# Designing a minibinder for a DUF4259 protein

A tryptophan, its broad ring projecting from a helix, is the landmark of this largely helical site. The target is a DUF4259 domain-containing protein from Actinomycetes, possibly just one domain of it, and the binder is an 86-residue, three-helix miniprotein. All structures and outcomes here are computed, and none has been verified by measurement.

Target: MNTPMEATRSAVAQVWQGVLDGTISRDEAHRWAAPWVEGDSGVEDPMTNSGLQHLHGFDLVWVDDARTTVRHGGGGLPAHTRTDVQQAFAAWRTACDSYDADPAGYLRRVKAAALAALSEESR

Starting binder: SFGNKELSEEEKKEIVKEMIVESLLKSPPTGPAGGIPMLHILSQELVKLAIKEGYSKESLEKAAKILKRWLPKAYSAVVEELERSQ

Here is the predicted structure of the unmutated complex.
């Protein structure tokens, strides 16, 4: 299956489903998302960017037995199980609906949660 | 700032936190499985932005060691991206 040429919500969903169906490898999903994630993407939709970030990370594997360090690609224990990928897809679709219902409110909640989590990390 | 003094440990930590928040607003996390990959990806973006704004790789490596204590998975991502950059 050929991957889409544009980074849209439907393209993200298509590639994600392809990973779950086994028609797109994790390395292929990473490479497809990389131009937008690693470059200056120009994608305005935060939820499309969120999906691209997930796809970019599905090829991560643990480098060490203590599971403190990851790398892209290669052999190793995947950082994400298939169940992780499946649950993340469902959550992303739900989040897209929540964002579309109230974009500003959704982003305010993301900021508040991020600041709370970063405060806990600093303790 | 650039060219004058090396940033303090607290200044580096605050800059990284601000960059993480800005990146999360641009690409909000959306699920329980997102912690490691989302933070990893965001750390790569933060490294690229910081280099673009003129922070040295050496300063970023020192800041990354501070991250290791608090955000060890982000530390992995920063080290990997610094190795990719040149």
């Amino acid at each position: 299956m050929n991957t889409p040429m544009e980074a849209t919500r439907s393209a993200v969903a298509q590639v994600w489903q392809g990973v779950l169906d086994g028609t797109i490898s994790r390395d292929e999903a990473h490479r497809w998302a990389a131009p937008w994630v690693e470059g200056d993407s120009g994608v305005e939709d935060p939820m499309t960017n969120s999906g691209l970030q997930h796809l970019h990370g599905f090829d991560l594997v643990w480098v060490d037995d203590a599971r403190t360090t990851v790398r892209h690609g290669g052999g190793g224990l995947p950082a994400h199980t298939r169940t992780d990928v499946q649950q993340a897809f469902a959550a992303w679709r739900t989040a897209c609906d929540s964002y579309d219902a109230d974009p500003a409110g959704y982003l305010r909640r993301v900021k508040a949660a991020a600041l709370a989590a970063l405060s806990e990390e600093s303790r | 700032s650039f060219g004058n003094k090396e940033l303090s440990e607290e200044e580096k930590k605050e800059i990284v936190k601000e960059m993480i928040v800005e990146s999360l607003l641009k690409s909000p996390p959306t699920g329980p499985a997102g912690g490691i990959p989302m933070l990893h990806i965001l750390s790569q973006e933060l490294v690229k932005l910081a280099i673009k704004e003129g922070y040295s790789k050496e300063s970023l490596e020192k800041a990354a060691k501070i991250l290791k204590r608090w955000l060890p998975k982000a530390y992995s991502a920063v080290v990997e991206e610094l190795e990719r950059s040149q």

Replacements are always in the binder, and each design is built on and compared with the best design so far.

## The first helix and its loop

Is any binding benefit predicted from Leu25Trp? Leu25 rests against the target's Leu107, Val110 and Lys111.

Result: None. It is a predicted liability, and the model cannot place the binder reliably. Tryptophan is probably too bulky here.

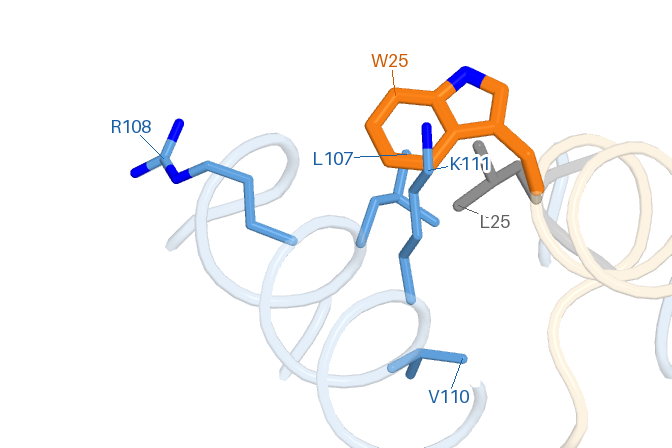
Leu25Trp near target Leu107, Val110 and Lys111, with the old side chain gray, the new one orange and target residues blue. Only one of the repeated predictions is pictured each time, with dashes for its possible hydrogen bonds; the text follows the consensus of the predictions, so the two can differ.

Would Pro28Lys/Ala33Met/Leu42Lys/Arg84Met be a step backward? Pro28 contacts target Pro46, Tyr106 and Val110, and its backbone hydrogen-bonds to Ser50. Ala33 meets target Asp84; the other two make no lasting contact.

Result: Yes, predicted binding worsens and the docking becomes uncertain. Losing the proline is a plausible cause, though it is not isolated.

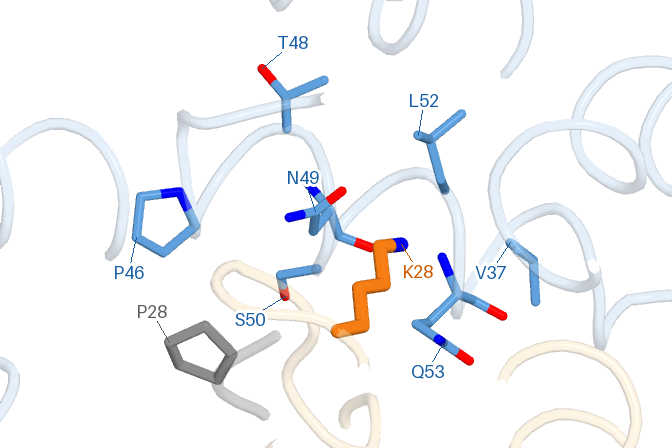
Pro28Lys overlaid on the earlier pose, near target Pro46, Asn49 and Ser50.

If built, would Pro28His/Thr30Leu beat the best design so far? Besides Pro28, it replaces Thr30, which hydrogen-bonds to target His54 and lies against Trp92 and Ala95.

Result: Probably not; it would fall short. No dependable complex emerges. Leucine lacks threonine's hydroxyl and histidine lacks proline's rigidity, so either could be responsible.

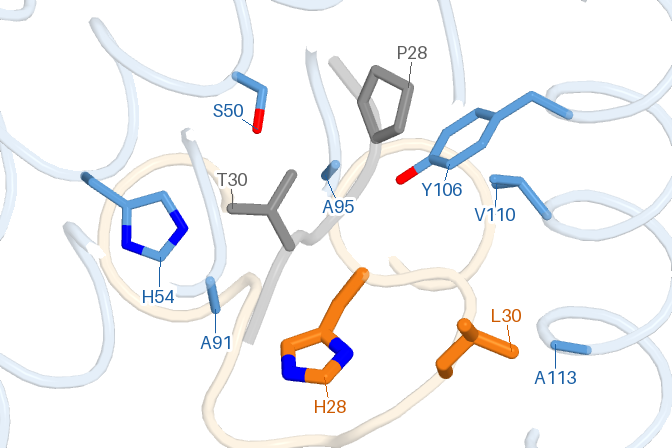
Pro28His/Thr30Leu overlaid on the earlier pose, near target Ser50, His54 and Tyr106.

## Across the binder's helices

Does Leu71Lys offer any predicted binding benefit? Leu71, in the third helix, has no regular target partner.

Result: No, a predicted loss, with no settled binding position. Target contacts do not explain it; a charge here may disturb the binder's own fold.

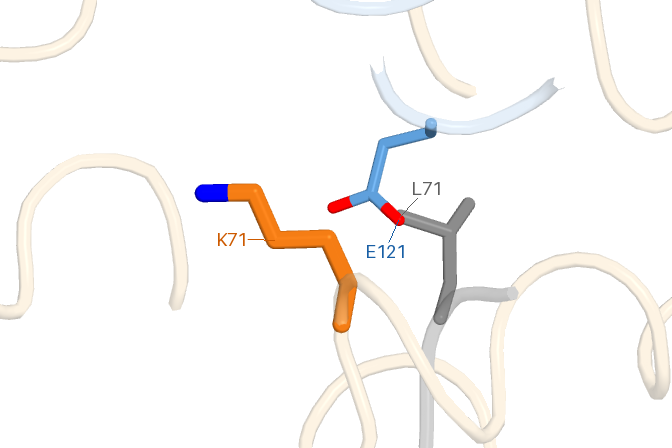
Leu71Lys overlaid on the earlier pose, with target Glu121.

Would Lys26Asn/Glu45Tyr set the binder back? Lys26 hydrogen-bonds through its backbone to target Asn49, and Glu45 grazes Val37 and Gln53.

Result: No, in the model it stands still. Asn26 keeps the bond, which needs no particular side chain, and Tyr45 only brushes target Gln53.

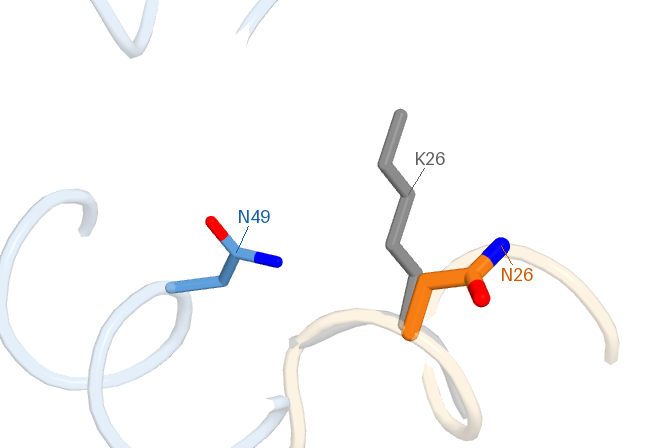
Lys26Asn beside target Asn49.

Would a Lys73Met variant outdo the best design so far? Lys73 just reaches target Trp62.

Result: Probably not; they would be even. Methionine settles against target Leu60 and Val70, a suitable nonpolar match that brings no predicted gain.

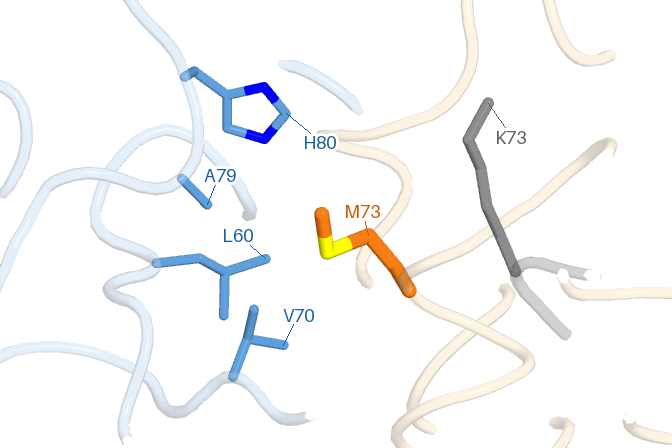
Lys73Met near target Leu60 and Val70, with the old binder overlaid on the new pose.

Is there a benefit in Pro32Phe/Pro37Val/Leu71Ile/Ser76Ala? Pro32 grazes target Ala91, Pro37 meets His80, and Leu71 has no steady partner. Ser76 touches target Thr69 and hydrogen-bonds to the Val70 backbone.

Result: None; predicted binding suffers and the pose is unreliable. Losing the serine hydroxyl or two shape-setting prolines could each contribute.

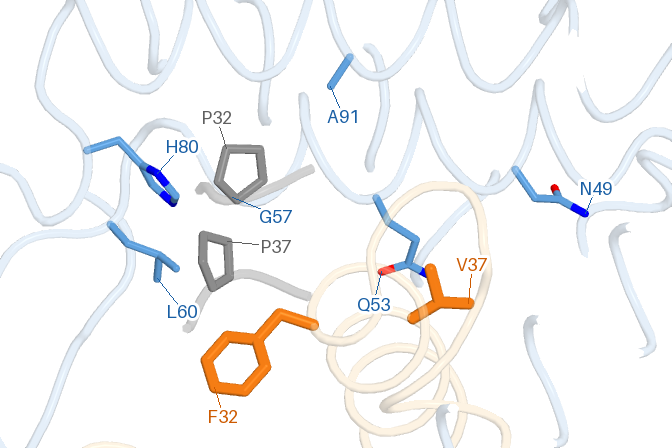
Pro32Phe and Pro37Val overlaid on the earlier pose, near target His80 and Ala91.

Would Trp70Leu be a step backward? The binder's Trp70 has no consistent target contact.

Result: No, predicted binding holds level. Leucine only skims target Glu121 and Ser122, suggesting that the large ring adds little in this pose.

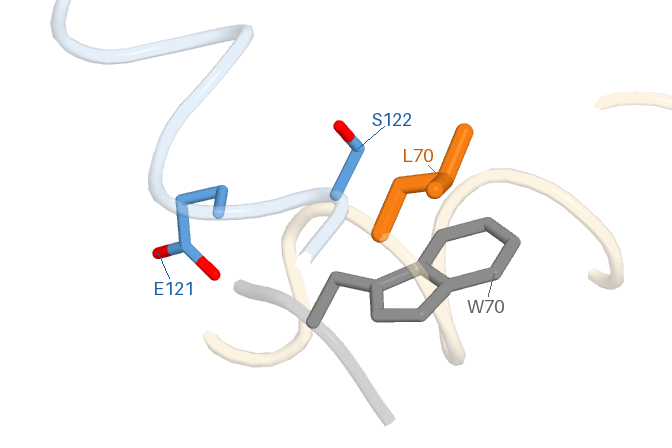
Trp70Leu near target Glu121 and Ser122.

## The second helix

Is Gly34Tyr/Met38His predicted to bind better than the best design so far? Gly34 lightly touches target His54, and Met38 leans on Gln53.

Result: No; a tie is expected. His38 keeps the contact with target Gln53, while Tyr34 merely brushes His54 and His80, apparently adding little.

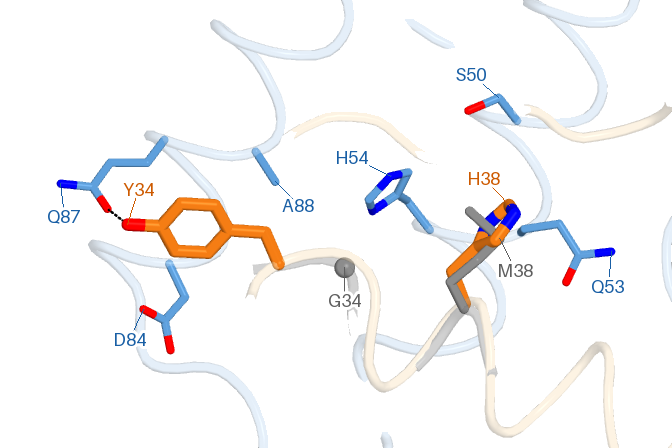
Gly34Tyr/Met38His near target Gln53 and His54.

Does modelled binding gain anything from Ala33Glu? Ala33 sits against target Asp84.

Result: Yes, a predicted benefit, and Glu33 is carried forward. It places a negative charge near the negative Asp84, which would normally repel, so the contacts do not explain the gain.

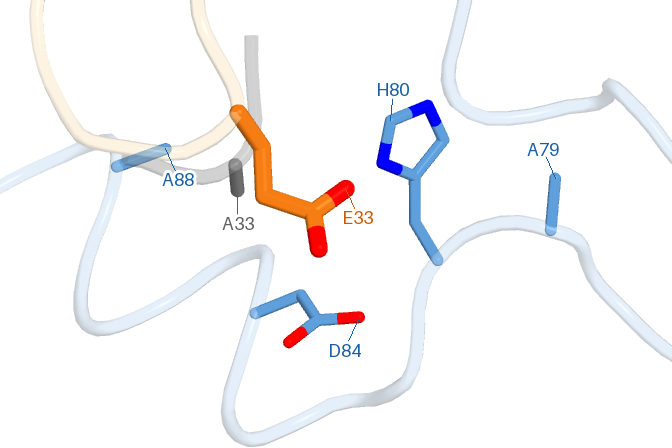
Ala33Glu near target His80, Asp84 and Ala88.

Would Leu24Ala/Pro32Ala/Gly35Leu/Ile41Asn cost the binder ground? Leu24 grazes target Val110 and Ala114, Pro32 grazes Ala91, Gly35 has no steady contact, and Ile41 presses on Gln53 and His56.

Result: No, it is a large predicted step forward, and all four are kept. Ala24 and Asn41 touch the target only lightly, and Ala32 and Leu35 make no lasting contact. The pose shifts, however: Glu33 gains a backbone hydrogen bond to target His80 and contact with Ala88, and Ile36 reaches Trp62. Some contacts go, including binder Lys17's bond to target Ser122. Better overall seating may explain the gain, which cannot be assigned to one replacement.

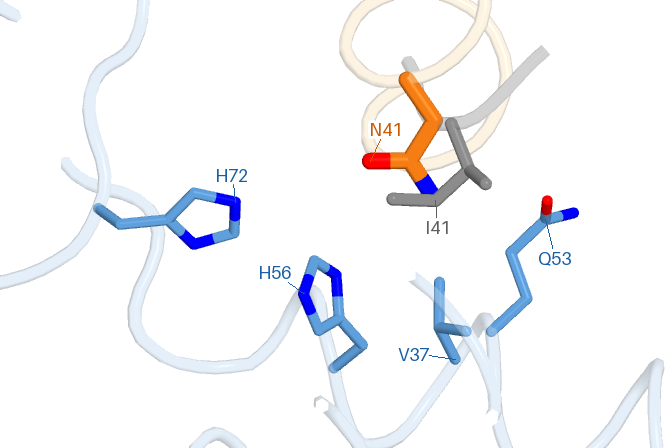
Ile41Asn near target Val37, Gln53 and His56.

Would Leu25Val/Pro28Lys/Ile36Phe/Val78Arg beat the best design so far? On the target, Leu25 now meets Leu107 and Lys111; Pro28 meets Pro46, Met47, Ser50 and Tyr106; Ile36 meets Trp62, Val70 and Ala79; and Val78 meets Val110, Ala113 and Ala114.

Result: Probably not; it would fall far short. The model finds no trustworthy arrangement, perhaps because several largely nonpolar patches receive a different shape or a charge at once.

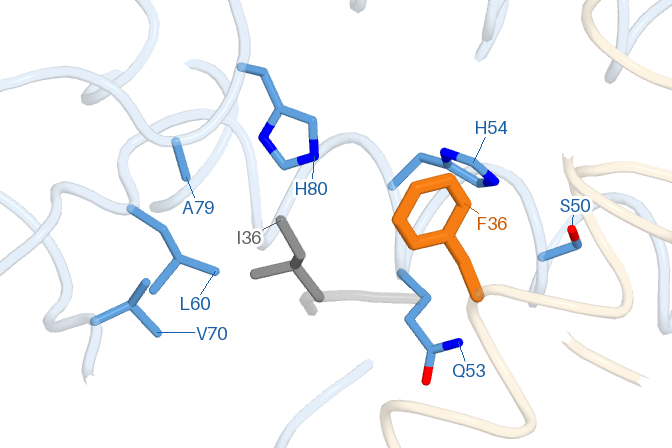
Ile36Phe overlaid on the earlier pose, near target Leu60, Val70 and Ala79.

## The loop and the flanking helices

Is any benefit expected from Ser27Asn? Ser27 lies against target Asn49.

Result: None; it is a severe predicted liability. Asn27 keeps that contact, but binder Glu33, Ile36 and Trp70 lose target Ala88, Ala79 and Leu118, respectively. Other contacts form, apparently without compensating.

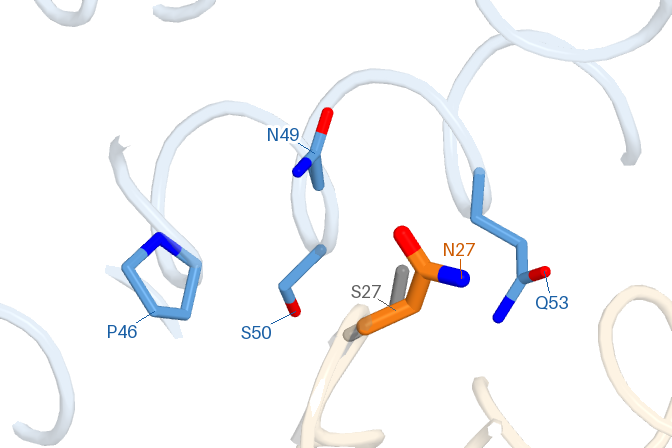
Ser27Asn near target Asn49, Ser50 and Gln53.

Would Ser27Asn/Trp70Phe be a step backward? Ser27 touches target Asn49, and Trp70 now rests on Leu118 and Glu121.

Result: No, a predicted step forward, and both are kept. Phe70 retains the tryptophan's partners. Asn27 adds contact with target Ser50 and hydrogen-bonds to Gln53, as does binder Asn41, while Lys17 regains its bond to target Ser122. Since Ser27Asn alone fares badly, the smaller ring may let these polar groups align; Trp70Phe is not tested alone.

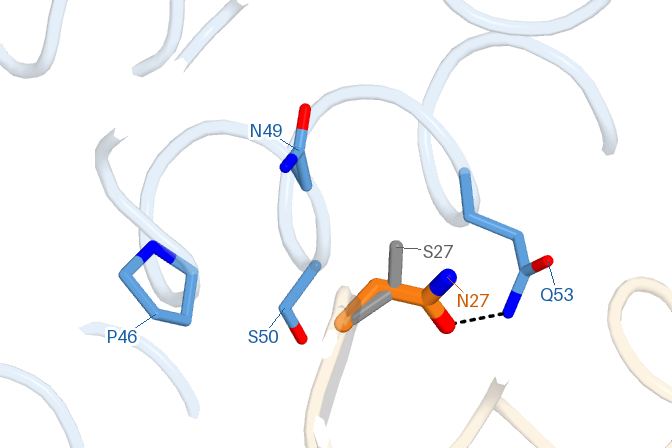
Ser27Asn in the paired design, near target Asn49, Ser50 and Gln53.

If built, would Pro28Gly come out ahead? Pro28 nestles against target Pro46, Met47 and Tyr106, its backbone bonded to Ser50.

Result: Probably not; it would trail far behind, with no well-defined docking. Glycine removes both the ring's nonpolar surface and its restraint on the loop, and both likely matter.

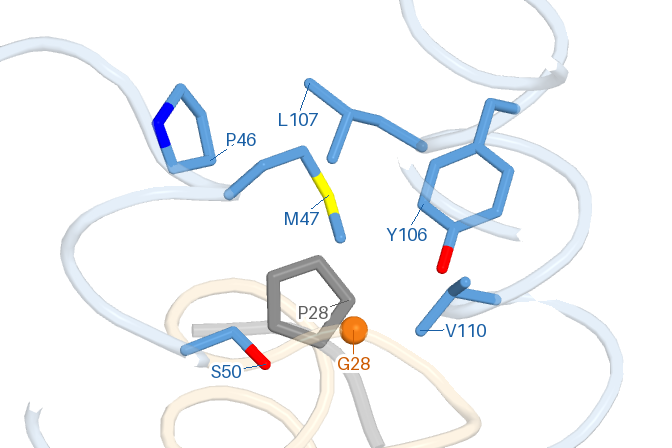
Pro28Gly near target Pro46, Met47, Ser50 and Tyr106.

Does Lys73His bring any benefit? Lys73 now lies along target Glu121.

Result: No, a large predicted loss. His73 has no steady partner, and the bond from binder Lys17 to target Ser122 disappears. The shorter, mostly neutral histidine probably suits the glutamate poorly. Methionine's earlier tie came before the pose shifted.

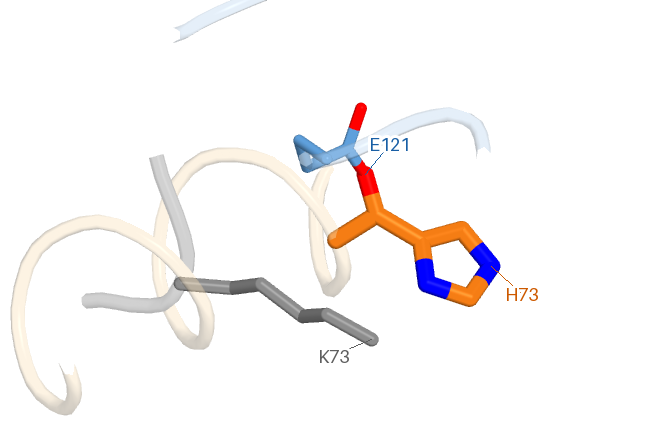
Lys73His near target Glu121, with the old binder overlaid on the new pose.

Would Gly34Leu be a setback? Gly34 makes only glancing contact with target His54.

Result: Yes, predicted binding worsens sharply and the binder's placement becomes doubtful. Tyrosine was tolerated here alongside Met38His, so bulk alone is no explanation; the shifted pose may leave less room.

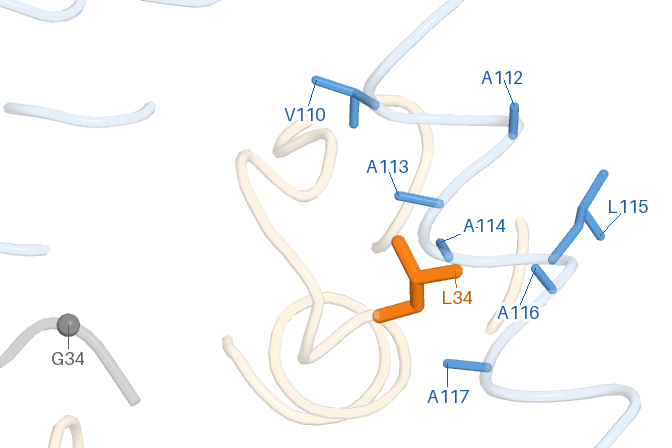
Gly34Leu overlaid on the earlier pose, with target Val110, Ala113 and Ala114 among the residues drawn.

Is a Lys26Ser/Pro28Arg/Ala77Tyr/Val78Ile variant predicted to bind better? The backbones of Lys26 and Pro28 bond to target Asn49 and Ser50. Ala77 meets target Ala113, and Val78 meets Val110, Ala113 and Ala114.

Result: No; it is expected to fall far short, without a credible binding position. Losing the proline or crowding the target's alanines could explain this.

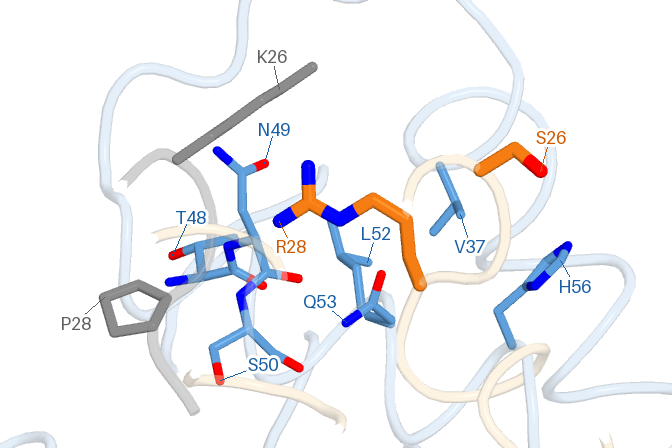
Lys26Ser and Pro28Arg overlaid on the earlier pose, near target Asn49, Ser50 and Gln53.

## What this target wants

The best design overall carries Leu24Ala/Ser27Asn/Pro32Ala/Ala33Glu/Gly35Leu/Ile41Asn/Trp70Phe. It is predicted to bind far better than the starting binder, with a confidently modelled interface.

Final binder: SFGNKELSEEEKKEIVKEMIVESALKNPPTGAEGLIPMLHNLSQELVKLAIKEGYSKESLEKAAKILKRFLPKAYSAVVEELERSQ

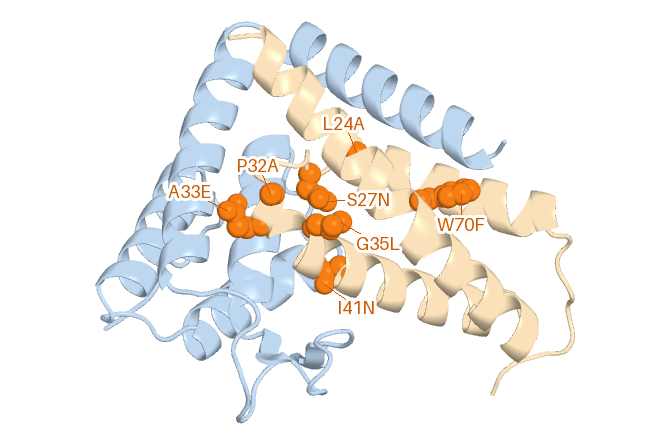
The final complex, with the target pale blue, the binder pale orange and side chains that differ from the start as orange spheres.

In the binder's loop, the predictions favor rigid Pro28 against target Pro46, Met47 and Tyr106; every design replacing it loses ground. Small, polar Thr30 reaches target His54 and Trp92. Asn27 and Asn41 offer amides to target Gln53, although Asn27 is favored only together with Phe70.

Along the helices, the predictions favor nonpolar side chains of fitting size: Leu25 at target Leu107, Ile36 at Trp62 and Val70, Phe70 at Leu118, and compact Ala77 and Val78 at Ala113. Long, positive Arg69 and Lys73 suit target Glu121, the arginine forming a salt bridge. Glu33 is favored despite the nearby target Asp84.

The predictions argue against tryptophan at binder position 25, lysine at 71 and, in the final pose, leucine at 34 or histidine at 73. They also favor judging replacements in combination, since the same side chain can help or hurt depending on the rest of the binder.